The surface covered by this nanobody combines a stretch of β-strand with neighbouring helices on a plasmid stabilization system protein from Methanomicrobiales. It mixes hydrophobic side chains with charged and polar ones.

Target sequence: MKPFDIVIIPPAERDLARLDPPSAQRIQKALADLAHEENPYRFLKRLEGNHTPPFFSLRVGKYRAILKIHNERLIIIVIEVGPRRTVYRTF

Starting nanobody: QVQLQESGGGLVQAGDSLRLSCTTSGSTFSKYAMGWFRQAPGEEREFGASILPAGTTLYADSVKGRFTISRDNAKNTVYLQMNSLKAEDTAVYYCAARRGYLLVYDNRVDYWGQGTQVTVSS

Predicted structure:
Amino acid sequence: MKPFDIVIIPPAERDLARLDPPSAQRIQKALADLAHEENPYRFLKRLEGNHTPPFFSLRVGKYRAILKIHNERLIIIVIEVGPRRTVYRTF
Amino acid sequence: QVQLQESGGGLVQAGDSLRLSCTTSGSTFSKYAMGWFRQAPGEEREFGASILPAGTTLYADSVKGRFTISRDNAKNTVYLQMNSLKAEDTAVYYCAARRGYLLVYDNRVDYWGQGTQVTVSS
């Protein structure tokens, strides 16, 4: 199985840029590791909602990356603190 | 078509500093994740550092704190400032570019430079 690609959309890149460098580095390493997993879904929590495709989260310390999966790409939409409930709209 | 050209390699002593540059000849440099990989003799090419279009950086543990990656989008150039060099840093250093994606693994690179040798003597 080919590893997944990771796409960081501009809002998510801005989220990373606002973080302290150690946190941004830790998150990027976790995303890179996820993309190389045989089954990335093992490390993801499916978020509630009727989104198509569904949204997932990856926890990295006190942060989580909100993403969707499409055509074997992990599309990182937002990076946020903890398990705060956020309304995720399809963009 | 993007072409990458490295410069700044050479022979230095342990503890010295060296700055590598990589200039692109293509358009749209500002949309590329840029990075540096290195390959020591008989070893596989390994990730060193990368920088996303907006400036977020990532470093391998072996170079973190000693190396600094930066970019100048106006000059279509990415830099690697290497401080406190060690013999273990001896390698061919390759500039790499990947459009719009996280750049960490060498099998995911869109364009490679030809490499520049860095040799650190004890």
């Amino acid at each position: 199985m080919k590893p997944f690609d990771i796409v960081i959309i501009p809002p998510a890149e801005r989220d990373l840029a606002r973080l302290d460098p150690p946190s941004a580095q830790r998150i990027q390493k976790a995303l890179a590791d996820l993309a190389h997993e045989e089954n990335p879904y093992r490390f993801l929590k499916r978020l509630e909602g009727n989104h198509t495709p569904p949204f997932f989260s990856l926890r990295v310390g006190k942060y989580r990356a909100i993403l969707k999966i499409h055509n074997e790409r992990l599309i990182i939409i937002v990076i946020e603190v903890g398990p705060r409930r956020t309304v995720y709209r399809t963009f | 078509q993007v072409q990458l050209q490295e410069s700044g390699g050479g022979l230095v002593q342990a503890g010295d500093s060296l700055r590598l540059s990589c200039t692109t000849s293509g358009s749209t440099f500002s949309k590329y994740a840029m990075g540096w990989f290195r390959q020591a003799p008989g070893e596989e090419r390994e990730f060193g550092a990368s920088i996303l279009p907006a400036g977020t950086t990532l470093y391998a543990d072996s170079v973190k704190g000693r190396f600094t990656i930066s970019r100048d989008n106006a000059k279509n150039t990415v830099y690697l400032q290497m401080n406190s060099l060690k013999a273990e840093d001896t390698a061919v250093y390759y500039c790499a570019a990947r459009r719009g994606y996280l750049l960490v693994y060498d099998n995911r690179v869109d364009y490679w430079g030809q490499g520049t040798q860095v040799t650190v003597s004890s």

All structures and binding outcomes here come from computation, and none has been measured. Numbering is sequential along each chain and follows no antibody scheme.

At the start, the binder's CDR2 lies against target helix residues Glu13, Gln25 and Gln28. CDR3 covers the target strand from Asp5 to Ile8 and reaches Ala32 and His36, with binder Arg98 and Arg108 forming salt bridges to Asp5. Each candidate carries changes to the binder and is compared with the reference, the best design so far.

Ala54Gly, in CDR2, gives an about equally good predicted binder, and the reference stands. Alanine both packs against target Glu13 and hydrogen-bonds to it through the backbone. Glycine keeps only the bond, so the methyl group seems dispensable.

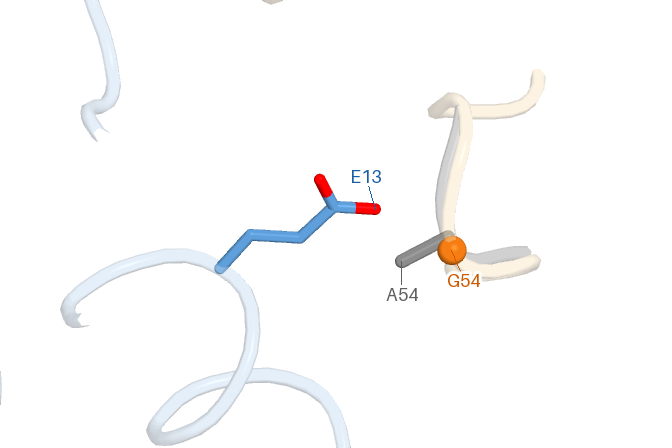
Ala54Gly beside target Glu13, with the old side chain gray, the new one orange and target residues blue. Here and below, any dashes link polar atoms that lie close in one sampled model; a bond that most other predictions lack is treated as absent in the text.

Ala54Gly combined with Leu58Tyr, also in CDR2, is a poorer predicted binder and is set aside. In the reference, Leu58 rests on target Gln25 and Gln28. The candidate has no reliable pose, so contacts cannot explain the decline.

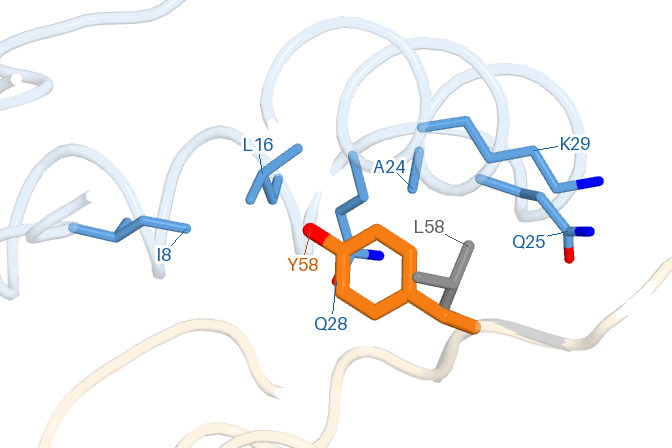
Leu58Tyr laid onto the earlier pose, near target Gln25, Gln28 and Lys29.

Pairing Leu58Tyr with Asn107Gly, in CDR3, makes a better predicted binder, which becomes the reference. Tyrosine covers target Gln25 and Gln28 and extends to Lys29, as a broad ring can along such long side chains. Position 107 has no persistent target contact before or after.

The surroundings also shift. Binder Leu52 gains target Ile8, Thr56 gains Leu16, and the Gly55 backbone bonds to Glu13, while binder Leu102 leaves Ile6, Gln28 and Ala32. Neither change can be credited alone.

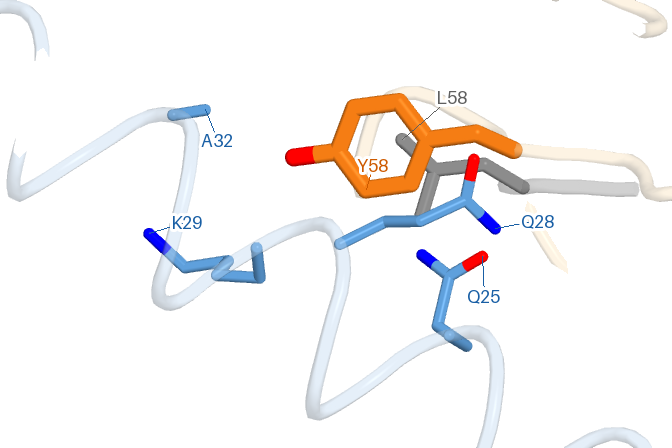
Leu58Tyr with target Gln25, Gln28, Lys29 and Ala32.

Tyr59Phe in CDR2 with Tyr101Trp in CDR3 yields a far poorer predicted binder, and both are dropped. In the reference, the Tyr59 backbone bonds to target Gln25, while Tyr101 pairs backbone to backbone with Ile8 and packs on Ile8 and Pro10. No dependable pose remains to show whether the lost hydroxyl at 59 or the new ring at 101 is responsible.

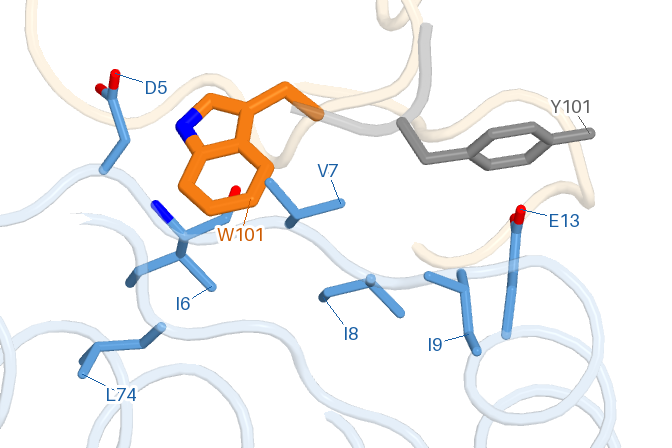
Tyr101Trp laid onto the earlier pose, near target Ile6, Val7, Ile8 and Glu13.

With Tyr59Glu alone, the candidate is a poorer predicted binder and is not kept. Glutamate hydrogen-bonds to target Gln25 in place of the former backbone bond. Packing is lost elsewhere, between binder Lys64 and Gln25, Leu102 and Asp5, and Tyr105 and Ile6. The tyrosine may help support the surrounding interface.

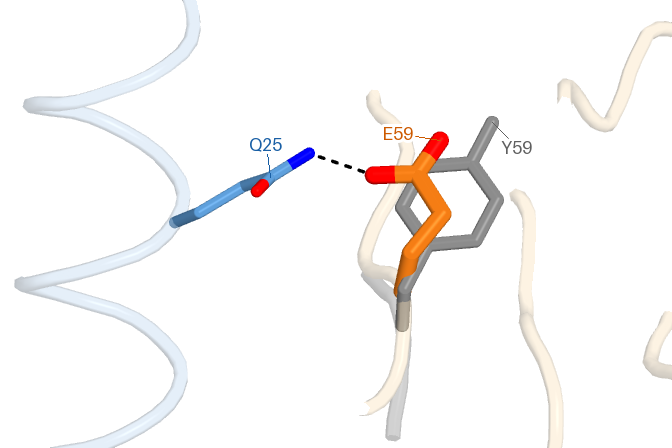
Tyr59Glu beside target Gln25.

A far poorer predicted binder results from Leu52Ile in CDR2 with Leu102Pro in CDR3, so the reference stays. Leu52 had packed on target Ile8 and Glu13, and Leu102 on Asp5 and Val7, but the candidate cannot be placed with confidence. Isoleucine branches closer to the backbone, and proline restricts the backbone and removes its amide hydrogen. Either could disturb the fit.

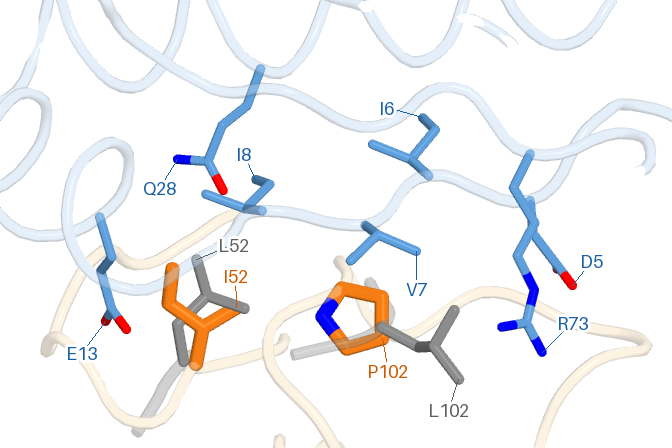
Leu102Pro and Leu52Ile laid onto the earlier pose, near target Asp5, Val7, Ile8 and Glu13.

Ala54Gly, now made on the reference carrying Tyr58 and Gly107, is a better predicted binder and is carried forward. Again the backbone bond to target Glu13 survives and the packing goes, so these contacts do not explain the gain. Glycine's flexibility may suit the loop in this setting, since the same change made little difference in the starting design.

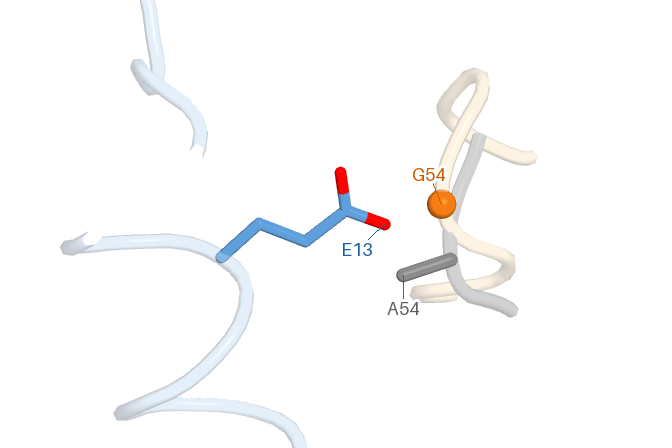
Ala54Gly next to target Glu13.

Leu52Phe produces a far poorer predicted binder and is discarded. Leucine fits against target Ile8 and Glu13, whereas the phenylalanine candidate has no trustworthy pose. The site may be particular about shape, with hydrophobicity alone not enough.

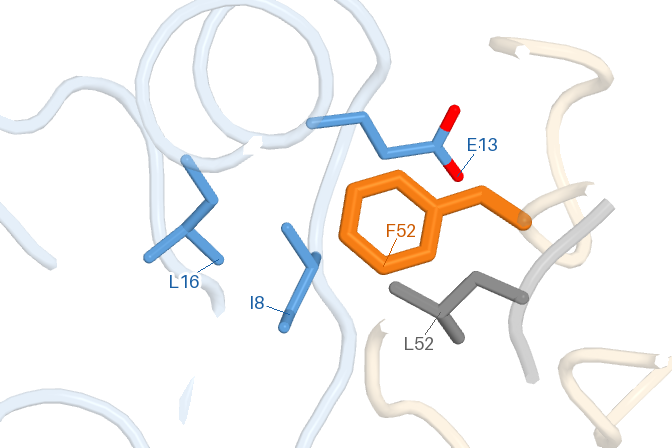
Leu52Phe with target Ile8, Glu13 and Leu16.

Leu52Phe together with Thr56Ile, in CDR2, is also a far poorer predicted binder, leaving the reference unchanged. Phe52 touches target Glu13 but loses Ile8. Ile56 keeps Leu16 and adds Ala17, but gives up threonine's hydrogen bonds and packing with Glu13. Binder Leu102 loses Val7, and binder Asp106 no longer lies near the like-charged Asp5. Given its effect alone, Leu52Phe is the likelier cause.

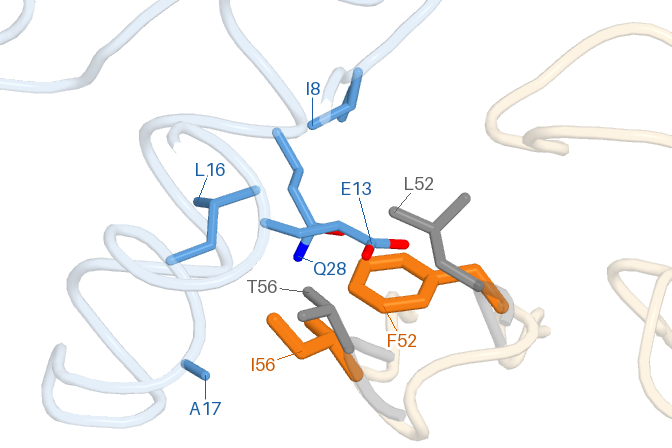
Thr56Ile and Leu52Phe among target Ile8, Glu13, Leu16, Ala17 and Gln28.

When Thr56Ile is joined by Leu102Val, the candidate is a better predicted binder and takes over as the reference. Ile56 loses threonine's side-chain hydrogen bond to target Glu13 but retains the backbone bond, and packs on Glu13, Leu16 and Ala17. A nonpolar side chain plausibly suits this leucine and alanine patch. The smaller Val102 keeps target Asp5 and releases Val7, and binder Tyr101 stops packing on Ile8. The gain belongs to the pair of changes.

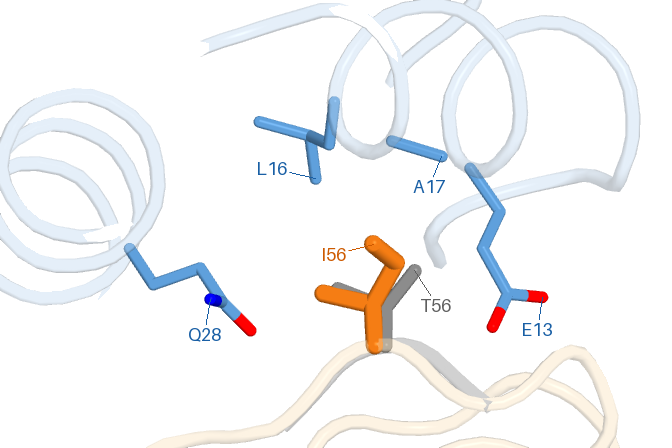
Thr56Ile with target Glu13, Leu16, Ala17 and Gln28.

Gly55Pro, in CDR2, makes for a far poorer predicted binder and is rejected. The Gly55 backbone hydrogen-bonds to target Glu13, and with proline no reliable pose is found. Proline has no amide hydrogen to offer a carboxylate and cannot adopt many of glycine's conformations, so the loop probably loses its fit.

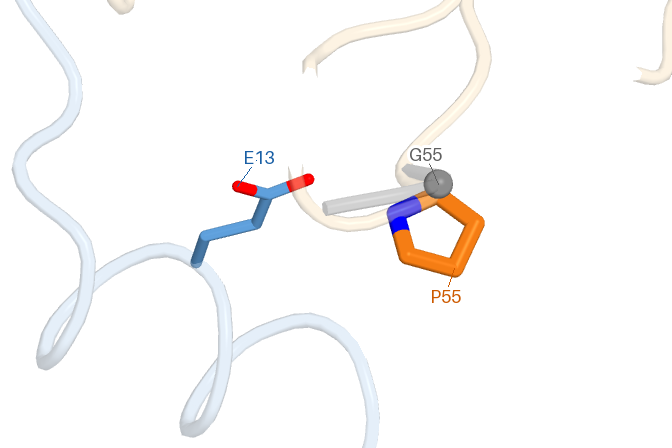
Gly55Pro laid onto the earlier pose, beside target Glu13.

Combining Gly55Pro with Tyr105Met, in CDR3, again gives a far poorer predicted binder, and neither change is kept. Tyr105 packs on target Ile6, Ala32 and His36 and hydrogen-bonds to His36, a bond methionine is ill-equipped to make. The pose is uncertain, however, and proline alone could account for the decline.

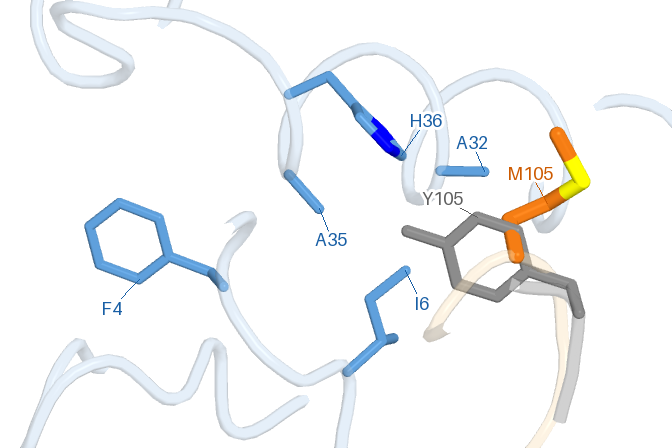
Tyr105Met laid onto the earlier pose, near target Ile6, Ala32, Ala35 and His36.

The Tyr58Arg candidate is a far poorer predicted binder, so tyrosine stays. Its ring lies across target Gln25, Gln28 and Lys29, while arginine leaves no convincing pose. Losing the flat aromatic surface and bringing a positive charge near Lys29 may both contribute.

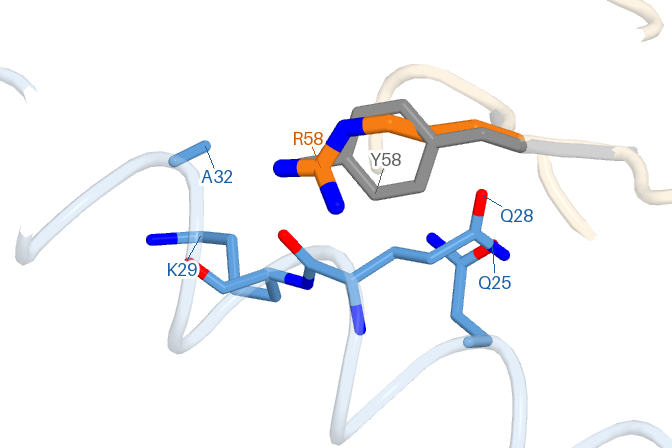
Tyr58Arg laid onto the earlier pose, near target Gln25, Gln28, Lys29 and Ala32.

Gly55Phe with Tyr59Trp is a far poorer predicted binder and is not adopted. In the reference these positions make backbone bonds to target Glu13 and Gln25, respectively, and the candidate lacks a dependable pose. Added bulk could displace CDR2 from either site, but the effects cannot be separated.

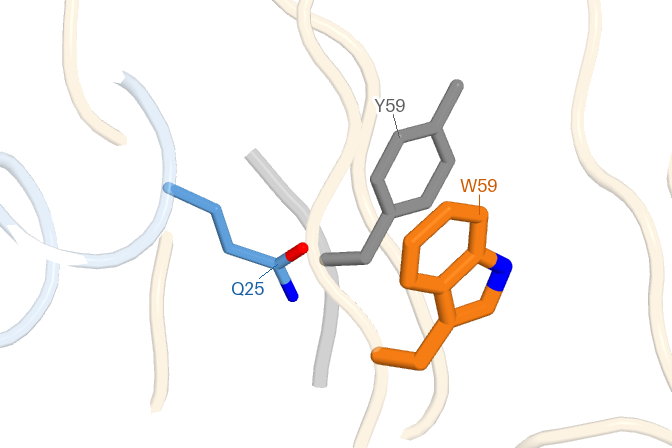
Tyr59Trp beside target Gln25.

Leu103Gly, in CDR3, leaves a far poorer predicted binder, and the reference holds. Leu103 pairs its backbone with target Ile6 and packs on Ile6 and Gln28. The glycine candidate cannot be positioned reliably. Glycine could in principle keep the backbone bond, which suggests that leucine's packing, or its steadying of the loop, matters.

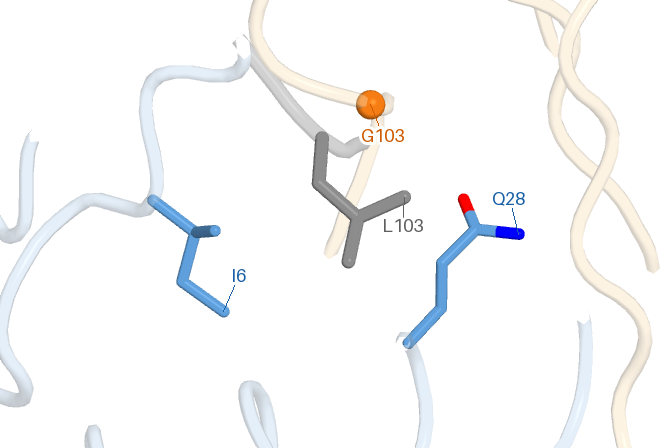
Leu103Gly laid onto the earlier pose, near target Ile6 and Gln28.

Ile56Asn with Tyr101His gives a far poorer predicted binder and is left behind. In the reference, Ile56 covers target Glu13, Leu16 and Ala17, and Tyr101 bonds to the Ile8 backbone while packing on Pro10 and Glu13. Both replacements are more polar and may cover these surfaces less well, though without a credible pose neither can be singled out.

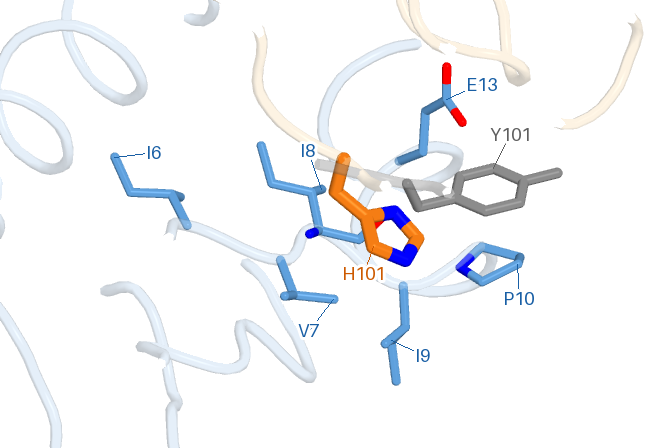
Tyr101His laid onto the earlier pose, near target Ile8, Pro10 and Glu13.

The best design overall carries Ala54Gly, Thr56Ile, Leu58Tyr, Leu102Val and Asn107Gly. It is a far better predicted binder than the starting nanobody, and its interface is modelled with confidence.

Final nanobody: QVQLQESGGGLVQAGDSLRLSCTTSGSTFSKYAMGWFRQAPGEEREFGASILPGGITYYADSVKGRFTISRDNAKNTVYLQMNSLKAEDTAVYYCAARRGYVLVYDGRVDYWGQGTQVTVSS

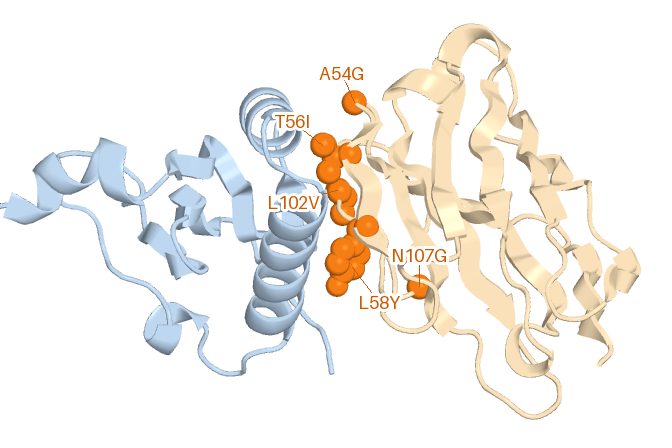
The final complex, with the target pale blue, the binder pale orange and side chains that differ from the start as orange spheres.

On this target, the predictions favor backbone hydrogen bonds supported by well-fitted side chains. In CDR2, binder Gly54, Gly55 and Ile56 present their backbones to target Glu13, with leucine at 52 against Ile8 and the nonpolar Ile56 over Leu16 and Ala17. Tyrosine at 58 spans target Gln25, Gln28 and Lys29, and the backbones of binder Thr57 and Tyr59 bond to the glutamines.

In CDR3, the favored design pairs Tyr101 and Leu103 with the target backbone at Ile8 and Ile6, has the compact Val102 between them, and lays Tyr105 against Ala32 and His36. Binder Arg98 and Arg108 complement target Asp5, although neither was varied.

The predictions disfavor phenylalanine at binder position 52, proline at 55, arginine at 58, glutamate at 59 and glycine at 103. Changes seen only in pairs warrant more tentative conclusions, and one that is neutral in one design, as Ala54Gly is at the start, may help in another.